Scientist: The target is a rhodanese-like domain-containing protein from Henriciella, or possibly one domain of it: MPVTKGDLMVRKAGGLLIDVRTPDEWRQTGVPVTAHTVSAEDPQFVQKVGELTGGDKSRRIALICRSDNRSAEARDTLMAAGFTNVTSINGGVTGPNGWIDADLPVRPYSN

The starting antibody Fv, numbered sequentially along each chain, is: VH: QVQLVESGGGVVQPGRSLRLSCAASGFTLSSYAMHWIRQSPGKGLEWVAIIRRGSGSTYYADSVKGRFTISRDNSKNTLYLQMNSLRAEDTAVYYCAKDASTPFQIGRGIDVWGQGTTVTVSS VL: DIQMTQSPSTLSTSVGDRVTITCRASQSISDMLAWYQQKPGKAPKLLIYKASSLQSGVPSRFSGSGSGTEFTLTISSLQPDDFATYYCQQDDSGYTFGQGTKLEIK

The predicted pose of the binder on its target:
């Protein structure tokens, strides 16, 4: 899924966008303004995503990482846990044709 | 003991098809991403394809996209590579390989490799 | 696709030397880089993952460094067992290997 469709899905269709990068990466670049932050390396990743959906495993979710591989892996992790509507964003936050390349807004991450 | 054993290599003419198999033992194949990687004398190591754990989403190198298909049979703990429309450039030793990454530890590299099976595409 | 370029292509060296092999990515890959060792007739062996993390069972004379586009594999004091070909691989987007660096006896 391209970043522009992912942004539109959140703003118009009520989907969840989740940035699955590390906290250091969130601090370095900011995060997509519409994204929740849940690292794919967090041992509680699946549980925290479940909380964001209110337990609705059919909720529409888009995952974004730095570029491609981590969000695709995180999608497969959620699908194995019974989530049925999960998509991976192509290009990520900083990759070619990614969030920043498409001039989409980021917010600072403070922690 | 974690092991991967490839089979199905051979000599085939251009345009023909070949199916490689990789028998996994000592781990559940569907719990890890699995790769095919090939090596030729002129090109070194070339990544070919991945099948990811769980849902089994797949991704291919551009050089094989549309011709090769990675798949697995979880009941047999076996990985496959279906190679169609073979070309001379596909001549290589083909490795089956396990990604070490887990849901909680990503980017762990490719930690277990088979010994390879040789595919020769020659007229 | 992300291109990975290693240098040098071949390195002649002696036991006990400090060896440095470099790998350049065509775009930033953060720390998503692995190093492999391969000896003739054998499958590759994972040495380093995530740029600097040493794989279990790999001698401590091996180390990796770098992030972004420039990465280095270092062997602090070369041993006879270390003559091999070394490959880097990115795993940020796709799984592209470098062309390899052959380490030979001088």
């Amino acid at each position: 899924m391209p970043v522009t469709k992912g942004d539109l899905m959140v703003r118009k269709a009520g989907g969840l966008l989740i940035d699955v990068r590390t906290p250091d990466e969130w601090r370095q670049t900011g995060v997509p303004v519409t994204a929740h932050t849940v690292s794919a390396e967090d041992p509680q990743f699946v549980q925290k995503v479940g909380e964001l959906t209110g337990g609705d495993k059919s909720r529409r979710i888009a995952l974004i990482c730095r570029s491609d591989n981590r969000s695709a892996e995180a999608r497969d992790t959620l699908m194995a846990a019974g989530f049925t509507n999960v998509t991976s964003i192509n290009g990520g936050v900083t990759g070619p044709n990614g969030w920043i390349d498409a001039d989409l807004p980021v917010r600072p991450y403070s922690n | 003991q974690v092991q991967l054993v490839e089979s199905g290599g051979g000599v085939v003419q251009p345009g023909r098809s070949l199916r490689l198999s990789c028998a996994a033992s000592g781990f559940t194949l569907s719990s890890y991403a699995m790769h095919w990687i090939r090596q030729s004398p002129g090109k070194g190591l070339e990544w070919v394809a991945i099948i990811r754990r769980g849902s089994g989403s797949t991704y291919y190198a551009d050089s094989v996209k549309g011709r090769f298909t990675i798949s697995r049979d979880n009941s047999k703990n076996t990985l496959y590579l279906q190679m169609n429309s073979l070309r001379a450039e596909d001549t290589a030793v083909y490795y089956c390989a396990k990604d070490a990454s887990t849901p909680f530890q990503i980017g762990r590299g490719i930690d277990v490799w088979g010994q390879g099976t040789t595919v020769t595409v020659s007229s | 696709d992300i291109q990975m370029t290693q240098s040098p292509s071949t390195l002649s060296t002696s036991v006990g030397d400090r060896v440095t092999i470099t790998c350049r990515a065509s775009q930033s890959i953060s720390d998503m880089l692995a190093w492999y060792q391969q000896k003739p007739g054998k499958a590759p062996k994972l040495l380093i993952y995530k740029a600097s993390s040493l794989q279990s069972g790999v001698p401590s004379r091996f180390s990796g460094s770098g992030s972004g586009t420039e990465f280095t594999l270092t062997i602090s004091s070369l041993q006879p067992d270390d003559f091999a070909t070394y490959y880097c691989q990115q795993d940020d987007s796709g799984y592209t290997f470098g062309q390899g660096t052959k380490l030979e006896i001088k």

Colleague: Every structure and binding outcome here is a prediction from modelling, not a measurement.

Scientist: Tell me whether heavy Pro103Leu, in CDR-H3, leaves predicted binding better or worse.

Colleague: Neither; it looks about equal. The proline only grazes target Ala40 and Thr77, while leucine rests against Thr77. That extra nonpolar contact brings no clear gain, so the starting design remains the template, our best so far.

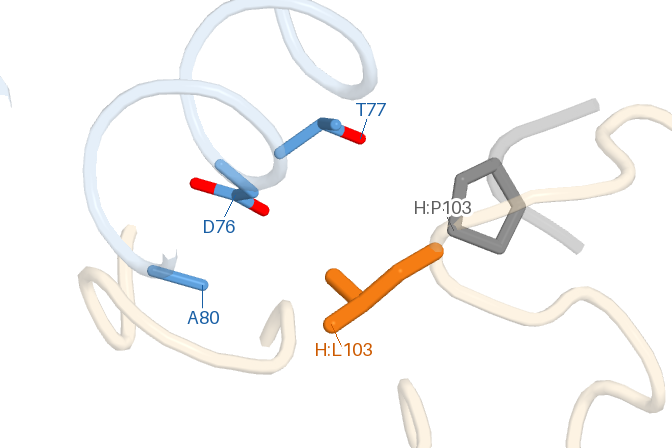
Heavy Pro103Leu near target Asp76, Thr77 and Ala80, with the old side chain gray, the new one orange and target residues blue. Each close-up shows one of several predicted models, with close polar atoms joined by dashes; the text follows the consensus of the predictions, so the two can differ.

Scientist: Does the variant with heavy Arg53Tyr in CDR-H2 and light Ser30Asp in CDR-L1 represent an improvement?

Colleague: No, a predicted regression. Heavy Arg53 hydrogen-bonds to target Thr77, and light Ser30 lies at the fringe of target Glu25 and Arg66. The variant cannot be placed reliably on the target. Losing that bond or putting an acid near Glu25 could hurt, but the edits can't be judged separately.

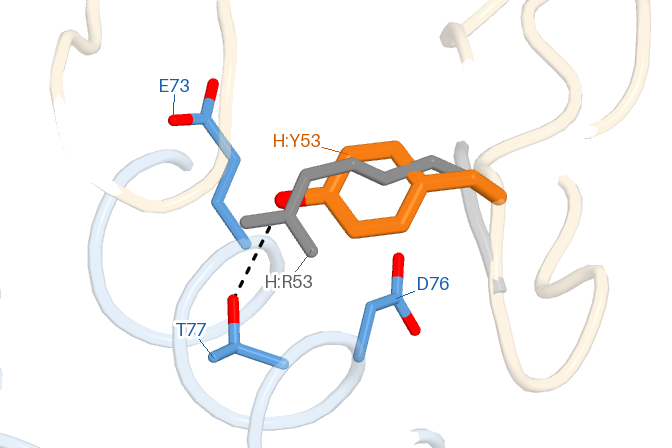
Heavy Arg53Tyr with target Glu73, Asp76 and Thr77.

Scientist: Does light Asp91Gly, in CDR-L3, improve binding?

Colleague: No, it's predicted to be roughly neutral. This position hydrogen-bonds to target Asn69 through its backbone, which glycine can do too, so the acidic side chain seems dispensable. Light Met32 also gains contact with target Arg70, but the template stays as it is.

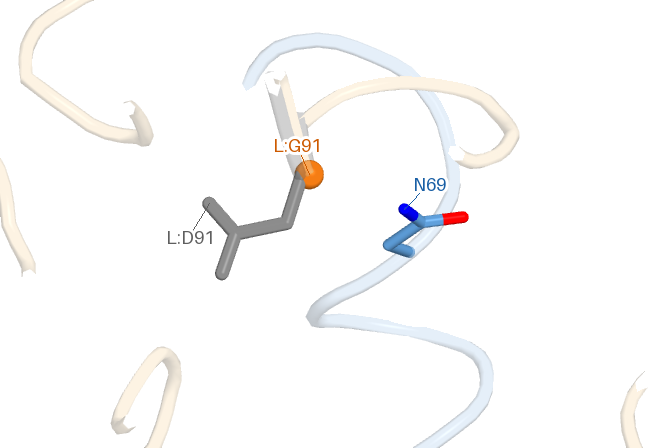
Light Asp91Gly beside target Asn69.

Scientist: Say what the neighboring edit, light Asp92Gln, does to the interaction.

Colleague: It greatly loosens the modelled interaction. Light Asp92 grips a target loop, forming a salt bridge with Arg66, hydrogen bonds with Ser67 and a backbone-to-backbone bond with Asn69. With glutamine, no dependable binding arrangement emerges. It is longer and uncharged, and either difference might disrupt that network.

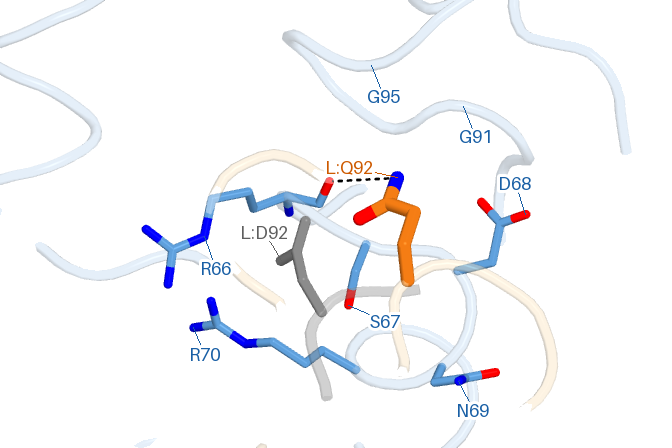
Light Asp92Gln with target Arg66, Ser67, Asp68, Asn69 and Arg70.

Scientist: True or false: light Ser93Tyr, also in CDR-L3, strengthens binding.

Colleague: False; predicted binding gets much weaker. The serine nestles against target Asp68 and hydrogen-bonds to it, whereas the tyrosine variant has no trustworthy placement. Tyrosine also has a hydroxyl, but carries it beyond a bulky ring, probably too far out for the same bond.

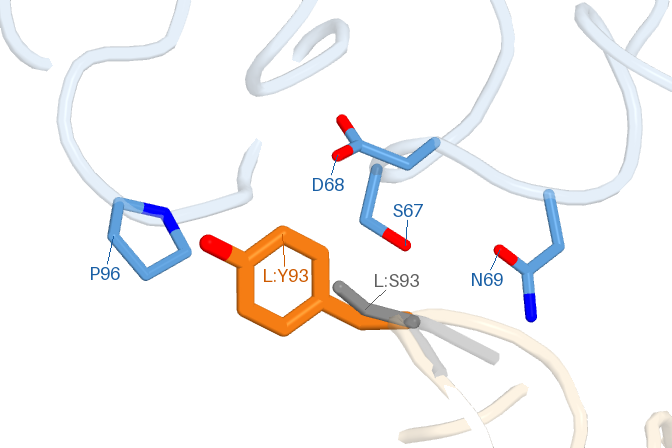
Light Ser93Tyr with target Ser67, Asp68, Asn69 and Pro96.

Scientist: Does light Asp92Ile leave binding better or worse than the template?

Colleague: Far worse, by prediction, and where the antibody sits becomes uncertain. Isoleucine is branched and nonpolar, so it cannot replace the aspartate's side-chain bonds to target Arg66 and Ser67. It may also disturb the backbone pairing with target Asn69.

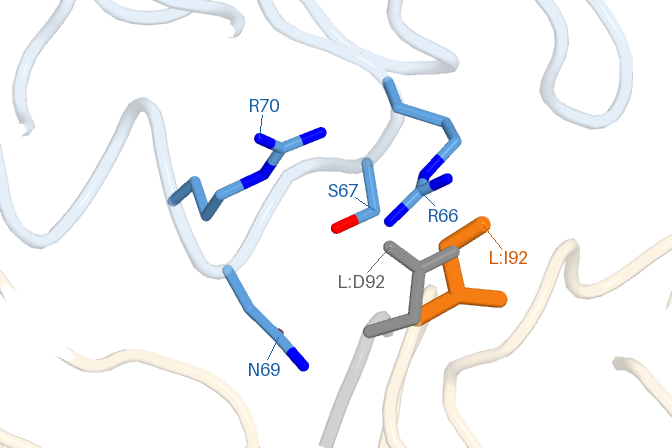
Light Asp92Ile with target Arg66, Ser67, Asn69 and Arg70.

Scientist: Is the variant combining heavy Arg53Phe and light Ser30Phe an improvement?

Colleague: Yes, a predicted improvement, and it becomes the template. Heavy position 53 trades its hydrogen bond to target Thr77 for contact with the helix at Asp76. Light Phe30 lies against target Glu25 and Arg66, which serine hardly reached. Heavy Phe104 also gains contact with target Phe45, Val46 and Thr77.

Rings can cover the carbon portions of charged side chains, which may explain the gain, though neither edit can take the credit alone. The arginine's hydrogen bond is apparently not essential.

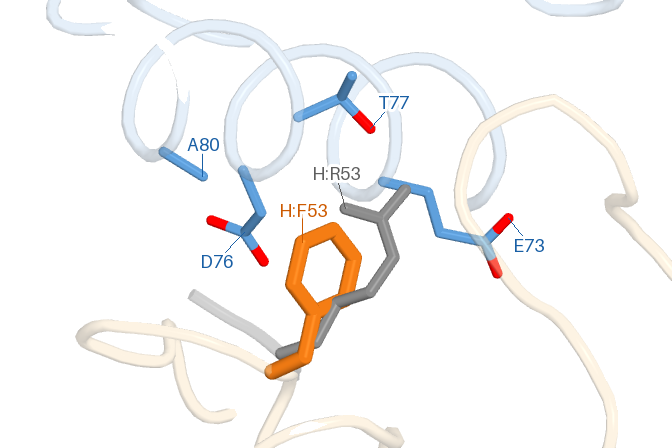
Heavy Arg53Phe with target Glu73, Asp76, Thr77 and Ala80.

Scientist: Does heavy Arg52Ser, in CDR-H2, improve binding?

Colleague: No, it makes predicted binding far worse. The long arginine lies along the target helix at Ala72 and Asp76, and with serine the modelled complex is unreliable. Serine probably falls short of that surface, and it removes a positive charge from an acidic neighborhood.

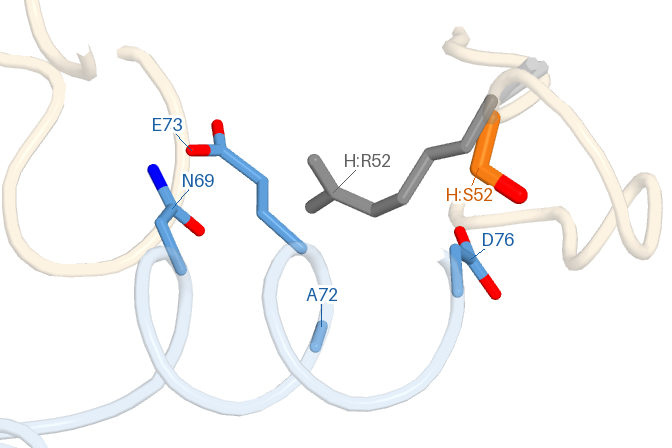
Heavy Arg52Ser, overlaid on the earlier design's pose, with target Asn69, Ala72, Glu73 and Asp76.

Scientist: Say what heavy Ser57Asn in CDR-H2 and light Phe30Leu together do to the interaction.

Colleague: They loosen it in the prediction. Heavy Ser57 hydrogen-bonds to target Asp76, while asparagine merely brushes target Arg75. Light Leu30 still meets target Glu25 and Arg66, as the ring did.

Elsewhere, heavy Arg52 gains a salt bridge to target Asp76 and heavy Ile106 reaches target Glu73, but heavy Phe104 loses target Phe45, Val46 and Thr77. The losses seem to outweigh the gains, and either edit could be responsible.

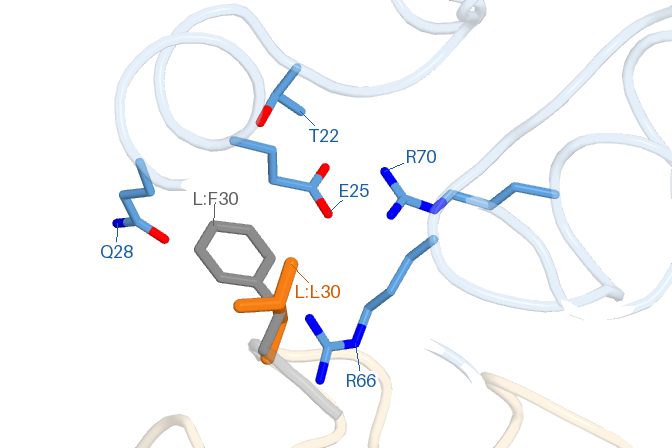
Light Phe30Leu with target Thr22, Glu25, Gln28, Arg66 and Arg70.

Scientist: True or false: light Asp91Glu with light Ser93Thr strengthens binding.

Colleague: False; binding is expected to be much weaker. In the template, these positions bond to target Asn69 and Asp68 respectively, but the variant yields no convincing complex. Both edits keep the chemistry and add bulk, which suggests little spare room around CDR-L3, though I can't say which matters more.

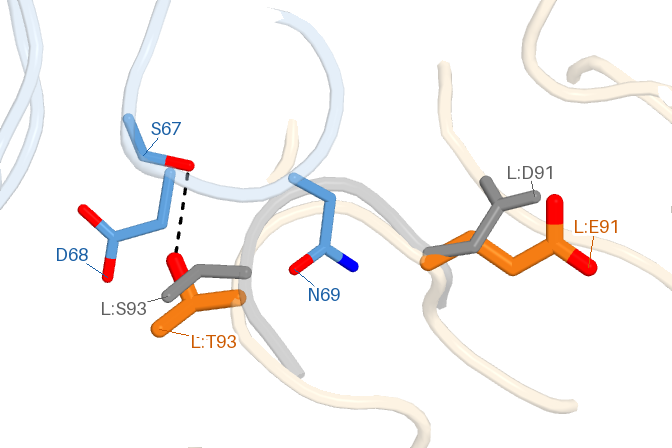
Light Ser93Thr and light Asp91Glu with target Ser67, Asp68 and Asn69.

Scientist: Tell me whether light Ser28Asp, in CDR-L1, leaves binding better or worse.

Colleague: Better, as modelled, so it joins the template. Serine hydrogen-bonds to target Arg66 through both backbone and side chain. Aspartate forms a salt bridge with that arginine, a plausible match of opposite charges, although this alone doesn't establish charge as the cause.

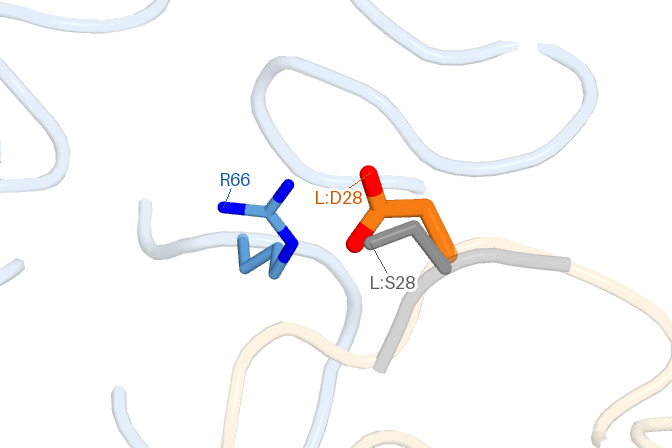
Light Ser28Asp beside target Arg66.

Scientist: Does light Met32Gln, in the same loop, represent an improvement?

Colleague: Yes, a predicted improvement, and it is carried forward. Both residues lean against target Arg70, so the local contact explains little, though a polar amide may suit that charged neighbor.

The visible changes lie elsewhere. Heavy Arg52 gains a salt bridge to target Asp76, and the backbones of heavy Ser55 and Pro103 bond to target Asp76 and Thr77 respectively. Meanwhile heavy Phe53 loses contact with target Thr77, heavy Phe104 with target Pro43, and light Gln27 with target Pro96. The antibody may be settling a little differently.

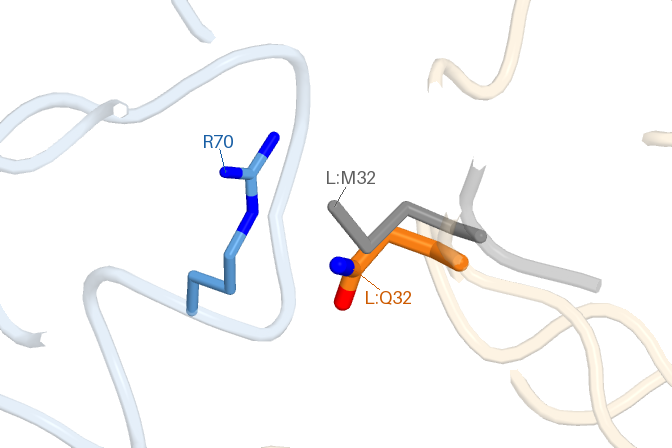
Light Met32Gln beside target Arg70.

Scientist: Does heavy Thr102Ser, in CDR-H3, improve binding?

Colleague: No, the prediction is roughly neutral. Either residue only skims target Thr77, so the methyl group probably matters little. Heavy Arg52 comes close to the similarly charged target Arg75, without a clear net cost. The template keeps threonine.

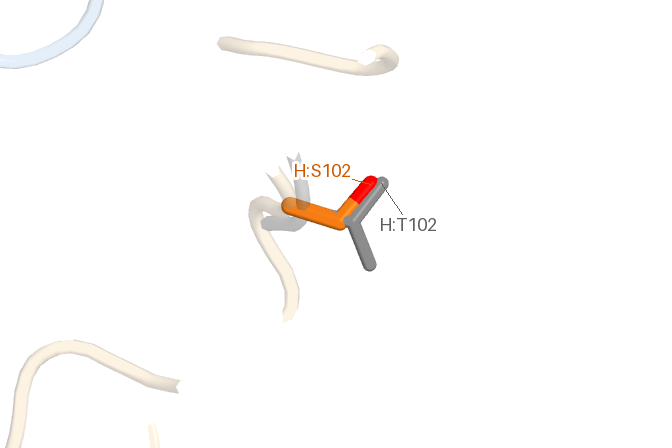
Heavy Thr102Ser, with no target residue near enough to be drawn.

Scientist: Say what light Asp28Asn does to the interaction.

Colleague: Nothing notable; the modelled interaction holds. Asparagine keeps the backbone hydrogen bond to target Arg66 but loses the salt bridge and the close side-chain contact. Heavy Ser101 gains a hydrogen bond to target Glu73, which may compensate. Negative charge therefore doesn't seem required here, though the template retains aspartate.

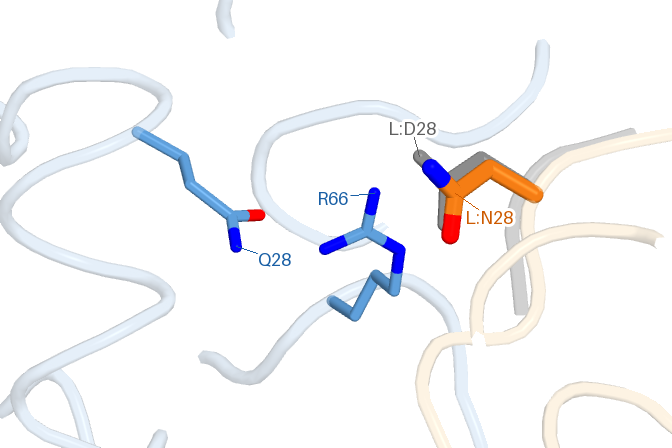
Light Asp28Asn with target Gln28 and Arg66.

Scientist: True or false: light Asp92Glu strengthens binding.

Colleague: False; predicted binding gets much weaker. In this template, the aspartate touches target Arg66, hydrogen-bonds to Ser67 and pairs its backbone with those of Asp68 and Asn69. Glutamate keeps contact with them all and adds a salt bridge to target Arg70, while light Phe30 loses contact with target Asp24.

Those contacts don't explain so large a drop. Since glutamine and isoleucine also fare badly, I infer that aspartate's precise length and shape matter, and charge alone is not enough.

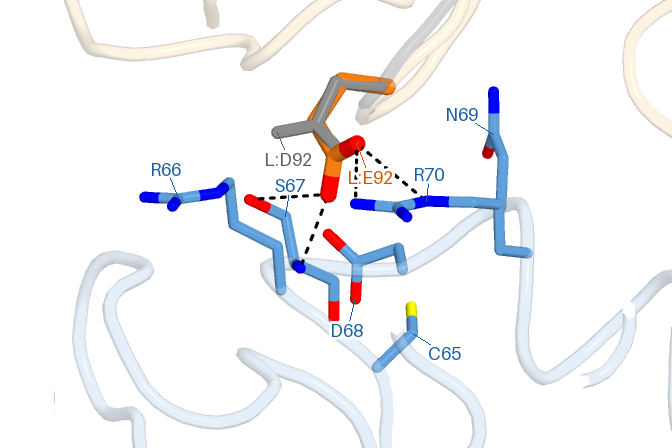
Light Asp92Glu with target Cys65, Arg66, Ser67, Asp68, Asn69 and Arg70.

Scientist: Which design comes out best overall?

Colleague: The template carrying heavy Arg53Phe and light Ser28Asp, Ser30Phe and Met32Gln. It is predicted to bind far better than the start, with a confidently modelled interface. Its sequence is: VH: QVQLVESGGGVVQPGRSLRLSCAASGFTLSSYAMHWIRQSPGKGLEWVAIIRFGSGSTYYADSVKGRFTISRDNSKNTLYLQMNSLRAEDTAVYYCAKDASTPFQIGRGIDVWGQGTTVTVSS VL: DIQMTQSPSTLSTSVGDRVTITCRASQDIFDQLAWYQQKPGKAPKLLIYKASSLQSGVPSRFSGSGSGTEFTLTISSLQPDDFATYYCQQDDSGYTFGQGTKLEIK

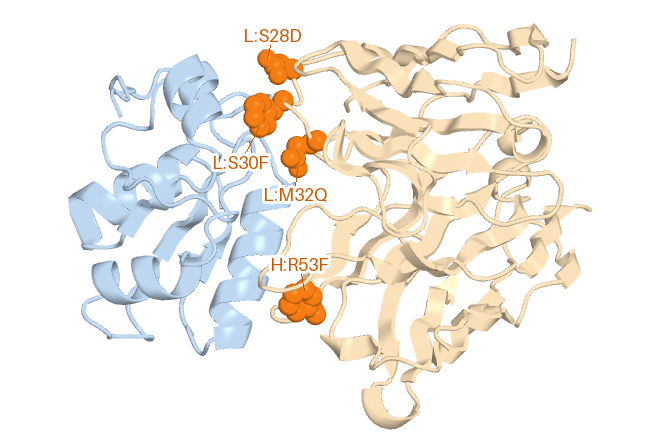
The whole final complex, with the target pale blue, the binder pale orange and side chains that differ from the start shown as orange spheres.

Scientist: What does this target want from a binder?

Colleague: The predictions favor a closely fitted CDR-L3 along the target loop from Arg66 to Asp68 and the start of the helix at Asn69. That means aspartate at light 92, a small hydroxyl-bearing serine at light 93, and backbone bonds from light 91 and Gly94. Beside it, they favor aspartate or asparagine at light 28 facing target Arg66, and glutamine at light 32 against target Arg70.

Along the target helix from Ala72 to Thr77, they favor the long, positive heavy Arg52, with heavy Ser55 and Ser57 hydrogen-bonding nearby. Phenylalanines at heavy 53 and light 30 are favored as a pair, covering target Asp76 and the patch around target Glu25 and Arg66. Heavy Ile106 against target Glu41 and Arg70, and light Lys50's salt bridge to Glu41, also contribute contacts, though no variant tests them.

The predictions argue against replacing light Asp92, even with glutamate, adding bulk around light 91 and 93, or cutting heavy Arg52 down to serine. They also disfavor heavy Tyr53 with light Asp30, and heavy Asn57 with light Leu30. An added salt bridge is no guarantee of better predicted binding; here, fit appears to count for at least as much as charge.